Mutating a minibinder against a MoaD/ThiS family protein

The target is a MoaD/ThiS family protein from Bacillota.

Target sequence: MSVEVTYRGALPELMGLSAERVEAGTVSEVMAHIRKRYSKEAYREAKRMLIVVNGESIQLRRGYKTALSEGDRLSFLPICGGG

Starting binder: SAAREAAARVARRRKRELERLVRGSPRLLRRLREFSESLVEMIDPDEPVEDVEIPFANFARVARAQLQ

Predicted starting complex, target first:
């Protein structure tokens, strides 16, 4: 599955880019891609972010096991602090 | 491993706290359980507890929006 992935917040600086296409069947496979291709620091930061697929938070789906389809849009968004 | 068990214990405690928030919604309870399990499987043994707590705080924010 070819997925459009967008990185916001601190991720672009840690990764050297703000978007890429990733071959992945689940959100967890995108996470593994980040850890392997970039760094453990980028992987940890990604886990702290709000993760959405086609505009819907993975927390309202199957979390990191959320399935991805061809052409899906996956975004890592910074948390909007209340404070 | 002992570190993964520690992360699982924190996740179970946070999950129980959030179960009270979403107990009126069988759907959100299922989402909470799936999210907790998927997160624990992704935590490296040497990572700080924050890698567990922050994602659960994000769940709470999302869940509260659904309950309004």
């Amino acid at each position: 599955m070819s997925v459009e992935v967008t990185y916001r917040g601190a991720l672009p600086e840690l990764m050297g880019l703000s978007a890429e296409r990733v071959e992945a069947g689940t959100v967890s496979e995108v996470m593994a891609h980040i850890r392997k291709r970039y760094s453990k620091e980028a992987y940890r930061e990604a886990k702290r972010m709000l993760i959405v697929v086609n505009g819907e938070s993975i927390q309202l789906r199957r979390g990191y096991k959320t399935a991805l389809s061809e052409g899906d849009r996956l975004s890592f968004l910074p948390i909007c602090g209340g404070g | 491993s002992a570190a993964r068990e520690a992360a699982a214990r924190v996740a179970r405690r946070r999950k129980r706290e959030l179960e009270r928030l979403v107990r009126g919604s069988p759907r959100l309870l299922r989402r909470l359980r799936e999210f907790s399990e998927s997160l624990v499987e992704m935590i490296d043994p040497d990572e700080p507890v924050e890698d567990v707590e922050i994602p659960f705080a994000n769940f709470a924010r999302v869940a509260r929006a659904q309950l309004q």

Every structure and binding outcome below is a prediction, with no laboratory measurement behind it.

1. The first round changed the binder's Glu47 to Asp. This loop residue had formed a salt bridge with the target's Lys47 and rested against its Arg44. Predicted affinity was essentially unchanged, and the starting sequence remained the working design. Asp kept those contacts and also paired with the target's Lys40, suggesting that either acid suited this positively charged patch.

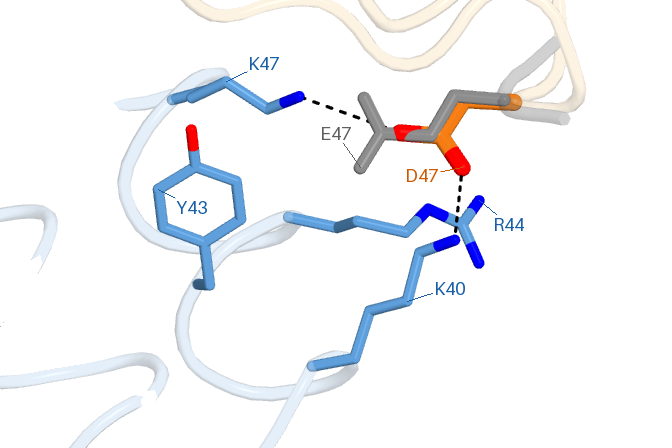
Glu47 to Asp near the target's Lys40, Tyr43, Arg44 and Lys47, with the old side chain gray, the new one orange and target residues blue. In every panel, a dashed line is a polar contact in that particular model; the text counts only contacts that most of the models share.

2. Leu39 to Lys, in the binder's second helix, was combined with Gln66 to Val, in its third. Leu39 had leaned on the target's Tyr64, and Gln66 on its Leu60. Computed binding went down sharply, with no reliable model of the complex. Putting a charge into a hydrophobic contact was a plausible cause, though Val66 could have contributed.

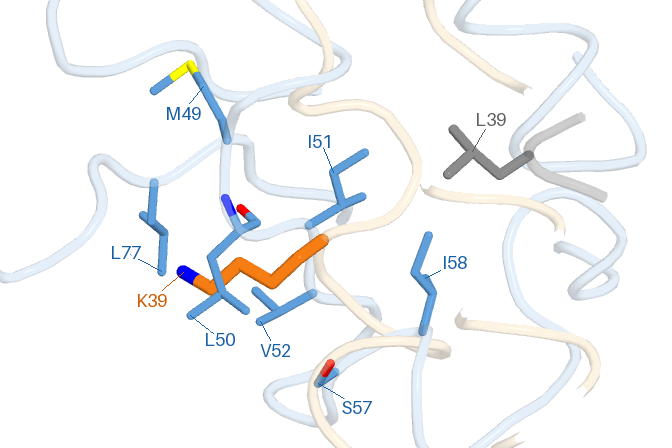
Leu39 to Lys, overlaid on the earlier pose, with target residues including Leu50, Val52 and Ile58.

3. Phe35 to Gln came with Gln66 to Ile. In the second helix, Phe35 had lain against the target's Gln59 and Tyr64, while Gln66 touched its Leu60. The predicted effect was strongly negative, and the binder's placement became uncertain. Losing the broad aromatic face may have mattered, but so might the branched side chain at position 66.

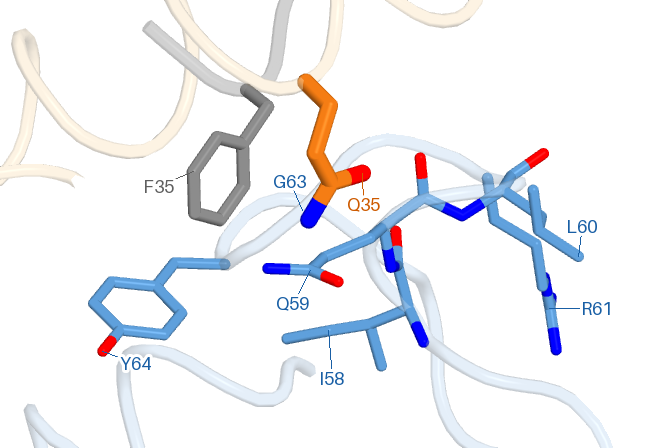
Phe35 to Gln, with the target's Gln59, Leu60, Gly63 and Tyr64.

4. This round made three mutations: Glu34 to Tyr, Glu41 to Ile and Val62 to Leu. The second-helix glutamates had formed salt bridges with the target's Arg62 and Lys65, respectively, and Val62, in the third helix, had met its Ser57 and Leu60. Predicted affinity fell steeply, and no dependable pose emerged. Lost charge pairing or crowding by the larger Leu could each have been responsible.

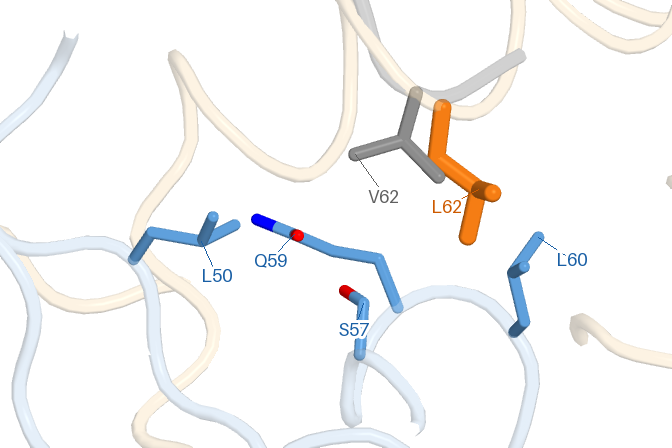
Val62 to Leu, overlaid on the earlier pose, with the target's Leu50, Ser57, Gln59 and Leu60.

5. Asp44 to Trp and Glu47 to Trp both altered the binder's loop. Asp44 had paired with the target's Arg35 and touched its Lys40, while Glu47 had paired with the target's Lys47. The combination was expected to hurt badly, and the complex could not be modelled with confidence. Bulky, neutral rings were probably poor substitutes for acids facing so much positive charge.

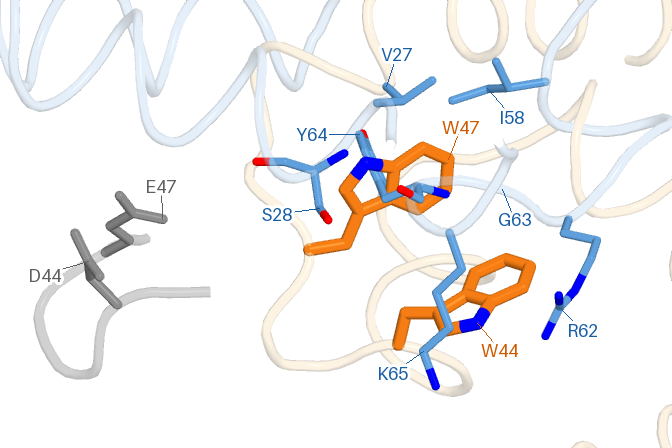
Asp44 to Trp and Glu47 to Trp, overlaid on the earlier pose, with target residues including Ser28, Arg62, Tyr64 and Lys65.

6. Glu47 to Ile was tested alone, at the loop position that contacted the target's Arg44 and Lys47. Predicted affinity was lower. Ile lay against the target's Tyr43 and Arg44, but the salt bridge was gone, as was the backbone hydrogen bond from the binder's Met42 to the target's Lys47. Since Asp had been tolerated, charge seemed more important here than side-chain length.

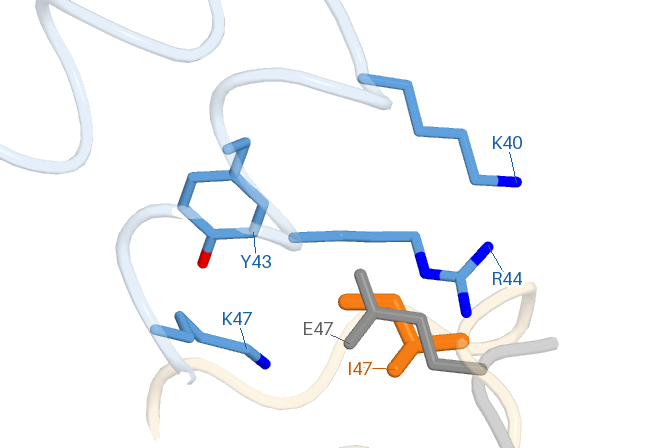
Glu47 to Ile, with the target's Lys40, Tyr43, Arg44 and Lys47.

7. Three mutations went into the second helix: Phe35 to Tyr, Glu37 to Asp and Met42 to Val. Phe35 had touched the target's Gln59 and Tyr64, Glu37 had no lasting partner, and Met42 had nestled among the target's Ser28, Met31, Tyr43 and Tyr64. Computed binding went up, and this became the working design.

Tyr35 hydrogen-bonded to the target's Gln59, while Asp37 stayed clear of the interface. Val42 sat against the target's Met31, Lys47 and Tyr64 and preserved the backbone hydrogen bonds to its Tyr43 and Lys47. The new hydrogen bond or a neater fit at position 42 may have outweighed the salt bridges lost by the binder's Glu41 and Asp46, but no mutation was isolated.

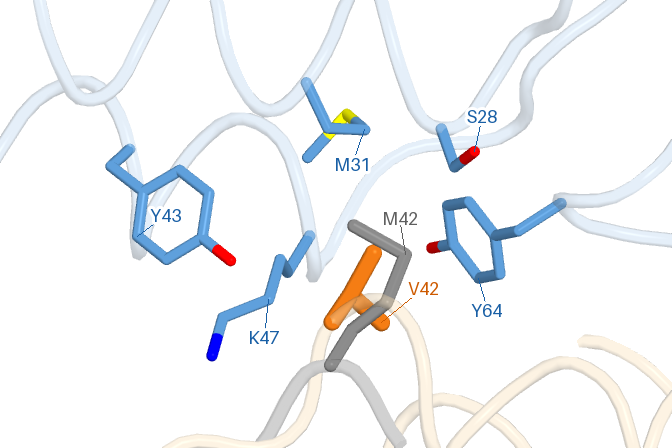
Met42 to Val, with the target's Ser28, Met31, Tyr43, Lys47 and Tyr64.

8. Arg31 to His, in the second helix, was paired with Arg61 to Glu, in the third. The binder's arginines had rested on the target's Leu60 and Ile79, respectively. Predicted affinity rose, and both mutations joined the working design. The new residues touched the same partners, so the contacts did not explain the gain. Carrying less positive charge toward a surface rich in Arg and Lys may have helped.

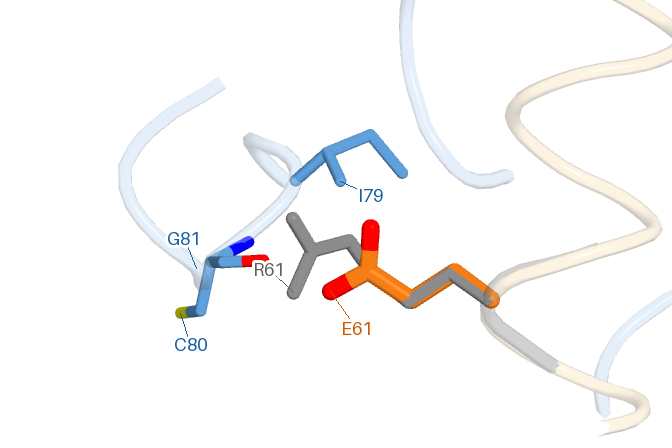
Arg61 to Glu, with the target's Ile79, Cys80 and Gly81.

9. Phe59 to Gln replaced a third-helix ring that had pressed against the target's Gln59. Predicted affinity was far lower, and no trustworthy complex was found. This single mutation suggested that the large hydrophobic side chain was important, whether for covering the target or for holding the binder's own helices together.

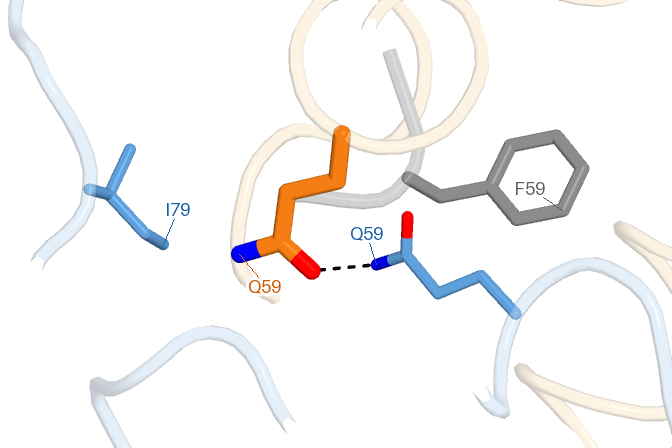
Phe59 to Gln, with the target's Gln59 and Ile79.

10. Next came Glu34 to Tyr, Asp44 to Pro and Pro48 to Ile. Glu34 and Asp44 had formed salt bridges with the target's Arg62 and Arg35, and Pro48, in the loop, had only grazed its Arg44. Computed binding dropped a long way, leaving the pose in doubt. Removing the acids may have weakened the attraction, and relocating a proline may have reshaped the loop.

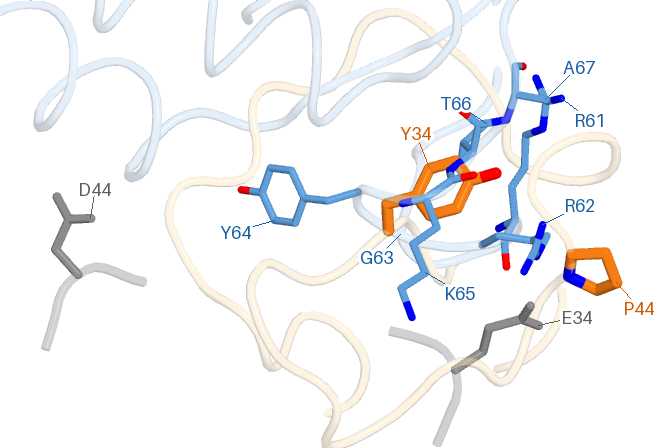
Glu34 to Tyr and Asp44 to Pro, overlaid on the earlier pose, with target residues including Arg61, Arg62, Tyr64 and Lys65.

11. Ser38 to Glu changed a second-helix residue that had sat against the target's Gly63, Tyr64 and Lys65 and hydrogen-bonded to that tyrosine's backbone. The predicted effect was severely negative, with no convincing placement of the binder. Even with a lysine nearby, Glu was probably too large for such a close approach, and it lacked the hydroxyl that had bonded to the backbone.

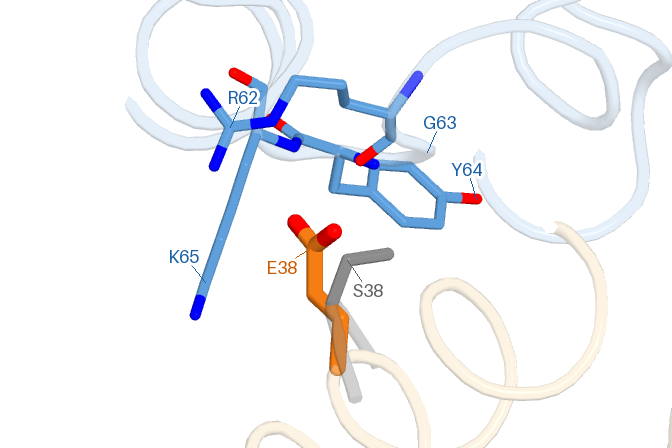
Ser38 to Glu, overlaid on the earlier pose, with the target's Arg62, Gly63, Tyr64 and Lys65.

12. Asn58 to Leu was made in the third helix, where Asn had hydrogen-bonded to the backbone of the target's Arg48 and touched its Ile79. Predicted affinity rose substantially, and Leu58 entered the working design. It settled against the target's Met49 and Ile79, and salt bridges appeared from the binder's Asp46 and Asp51 to the target's Lys40 and Arg48. Covering this hydrophobic patch was apparently worth more than the hydrogen bond.

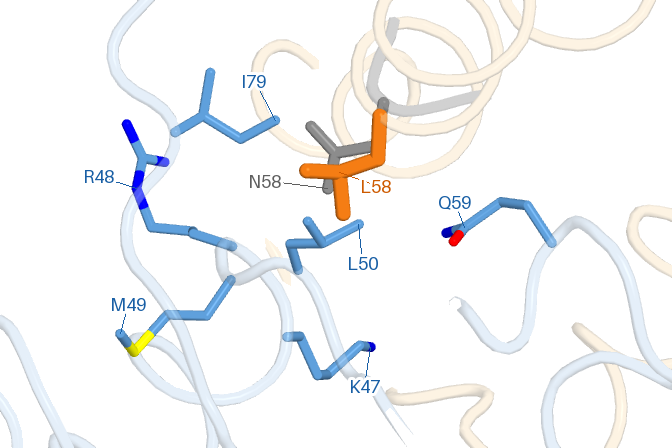
Asn58 to Leu, with target residues including Arg48, Met49, Leu50 and Ile79.

13. The loop received Asp44 to Trp, Glu47 to Gln and Pro48 to Glu. By now Asp44 only brushed the target's Lys40, Tyr43 and Lys47, while Glu47 still paired with that Lys47 and Pro48 rested on the target's Arg44. These mutations were expected to hurt greatly, and the model gave no reliable arrangement. The new acid did not make up for the other changes, perhaps because the loop needed both its original charges and its proline.

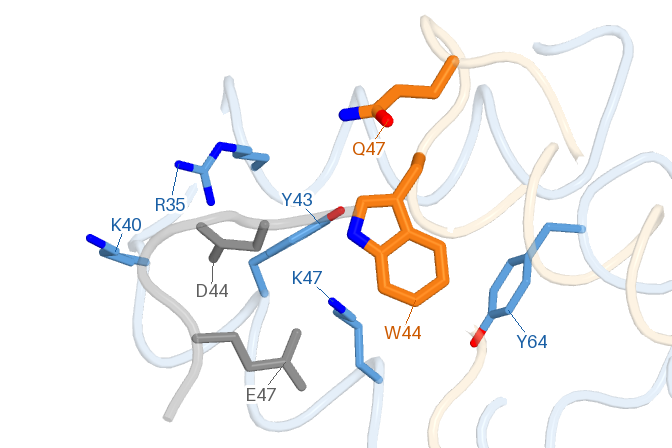
Asp44 to Trp and Glu47 to Gln, overlaid on the earlier pose, with the target's Arg35, Lys40, Tyr43 and Lys47.

14. Asp44 to Gln, Leu58 to Met and Glu61 to Arg were tried together. Asp44 had been only loosely engaged, Leu58 had covered the target's Met49 and Ile79, and Glu61 had also touched that Ile79. Computed binding went down. Met58 kept its predecessor's partners and Arg61 hydrogen-bonded to the backbone of the target's Cys80, but the binder's Asp46 and Pro48 lost their contacts. The shift toward positive charge may have been costly, although Met58 could not be ruled out.

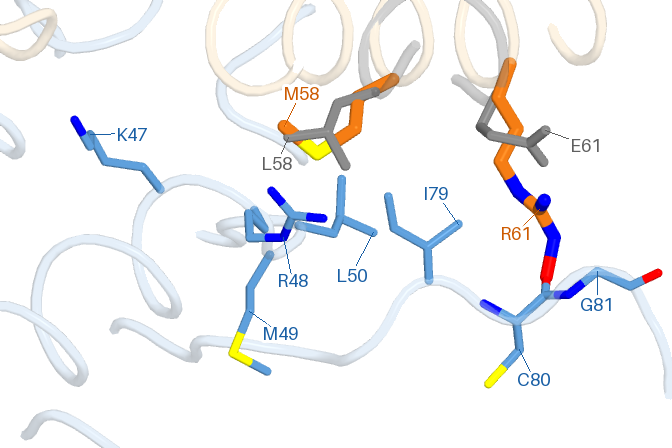
Leu58 to Met and Glu61 to Arg, with target residues including Arg48, Met49, Ile79 and Cys80.

15. Glu34 to Asp accompanied Val42 to Leu. At this stage Glu34 scarcely reached the target's Arg61 and Arg62, whereas Val42 fitted against its Met31, Lys47 and Tyr64. The predicted effect was negative. Asp34 made a salt bridge to the target's Arg62, and the binder's His31 gained hydrogen bonds. However, Leu42 lost touch with the target's Lys47, backbone bond included, and the binder's Ser38 and Glu41 lost some packing. Leu may have nudged the end of the helix out of position.

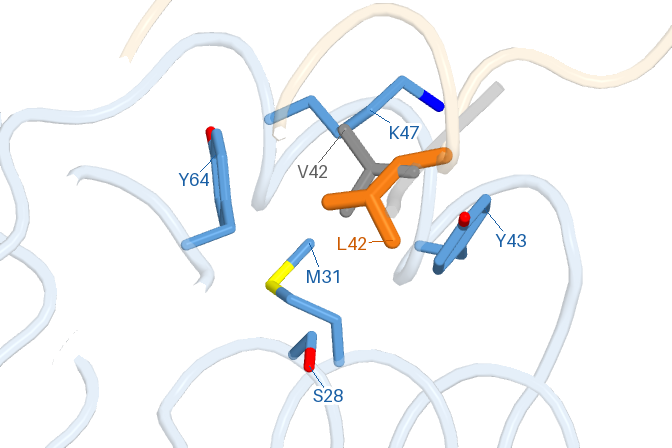
Val42 to Leu, with the target's Ser28, Met31, Tyr43, Lys47 and Tyr64.

16. Ile54 to Val trimmed a third-helix side chain that had lain along the target's Arg48. Predicted affinity held about level, so the working design kept Ile. Val made the same contact, suggesting that the extra carbon contributed little.

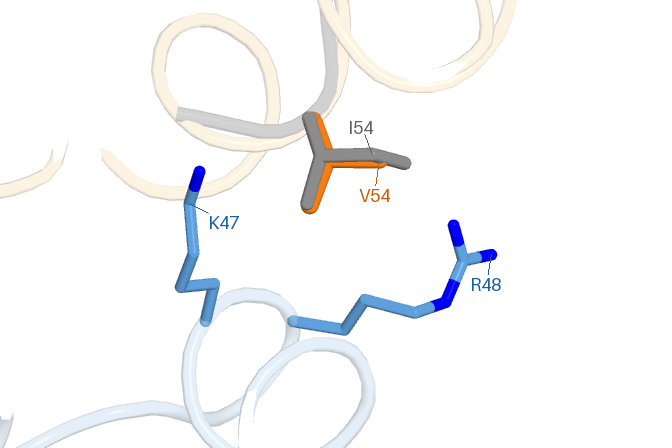
Ile54 to Val, with the target's Lys47 and Arg48.

17. Glu41 to Arg reversed a charge in the second helix. Glu had hydrogen-bonded to the target's Ser28 and lain against its Tyr64 and Lys65. Predicted affinity fell drastically, and no credible pose remained. Arg was probably repelled by the target's Lys65 and unable to accept the hydrogen bond from its Ser28.

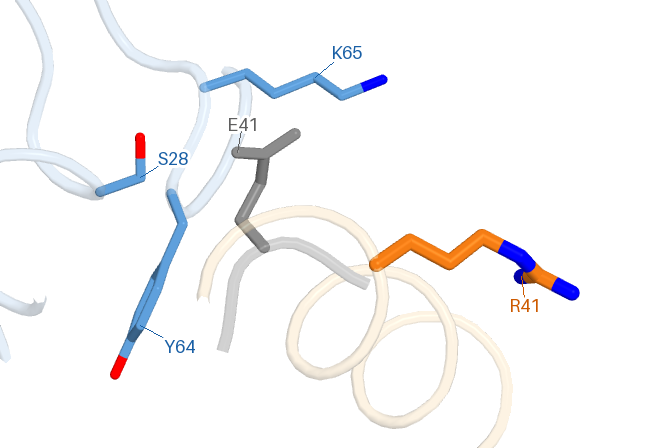
Glu41 to Arg, with the target's Ser28, Tyr64 and Lys65.

18. Leu39 to Met was combined with Asp46 to Glu. Leu39 had leaned on the target's Tyr64, and Asp46, in the loop, had paired with its Lys40. Computed binding went down. Glu46 retained the salt bridge, but Met39 hardly reached the tyrosine. Looser packing was the likelier explanation, though the mutations were not tested separately.

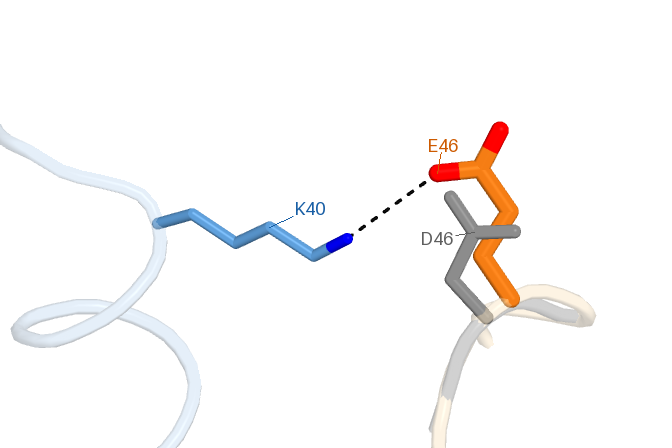
Asp46 to Glu, with the target's Lys40.

19. Ile54 to Lys revisited the position alongside the target's Arg48. Predicted affinity was lower. Lys still touched the arginine but brought like charges together. The binder's Glu50 gained a salt bridge to the target's Arg44, while its Asp46 and Pro48 lost their contacts. Given that Val had been tolerated, repulsion seemed the likely problem.

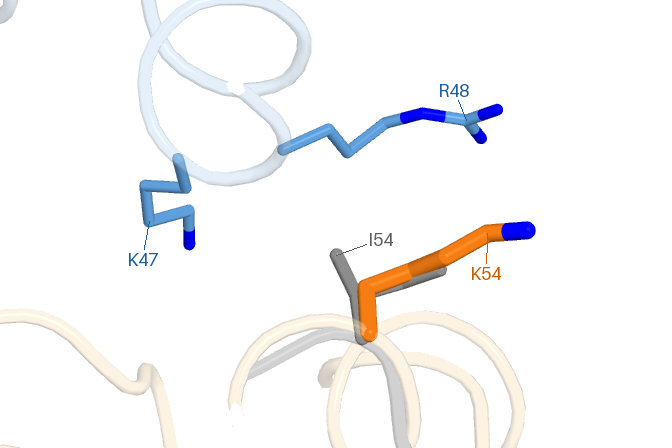
Ile54 to Lys, with the target's Lys47 and Arg48.

The best design overall came from round 12, with a confidently modelled interface and much higher predicted affinity than the start. It carried Arg31 to His, Phe35 to Tyr, Glu37 to Asp, Met42 to Val, Asn58 to Leu and Arg61 to Glu.

Final binder: SAAREAAARVARRRKRELERLVRGSPRLLRHLREYSDSLVEVIDPDEPVEDVEIPFALFAEVARAQLQ

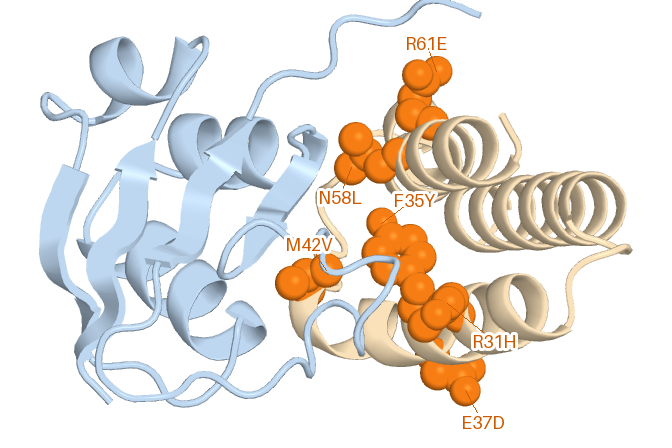
The whole final complex, with the target pale blue, the binder pale orange and the side chains that differ from the start as orange spheres.

For this target, the predictions favor well-fitted hydrophobic contacts flanked by acids. In the binder's third helix, the clearest preferences are Leu58 against the target's Met49 and Ile79, Phe59 against its Gln59, and Ile or Val at position 54 beside its Arg48. The binder's Val62 and Gln66 meet the target's Leu60, but were never varied alone.

In the second helix, the predictions favor a small Ser38 against the target's backbone and an acidic Glu41 near its Ser28 and Lys65. Evidence from combined mutations also supports an aromatic at position 35, Leu39 on the target's Tyr64, a compact Val42, and the pairing of His31 with the third helix's Glu61. The binder's Asp46, Glu47 and Asp51 complement the target's Lys40, Lys47, Arg44 and Arg48, with Asp serving about as well at position 47.

The changes to avoid, on these predictions, are positive charge at binder positions 41 and 54, a long side chain at 38, a polar replacement for Phe59, and trading the loop's acids for bulky neutral residues.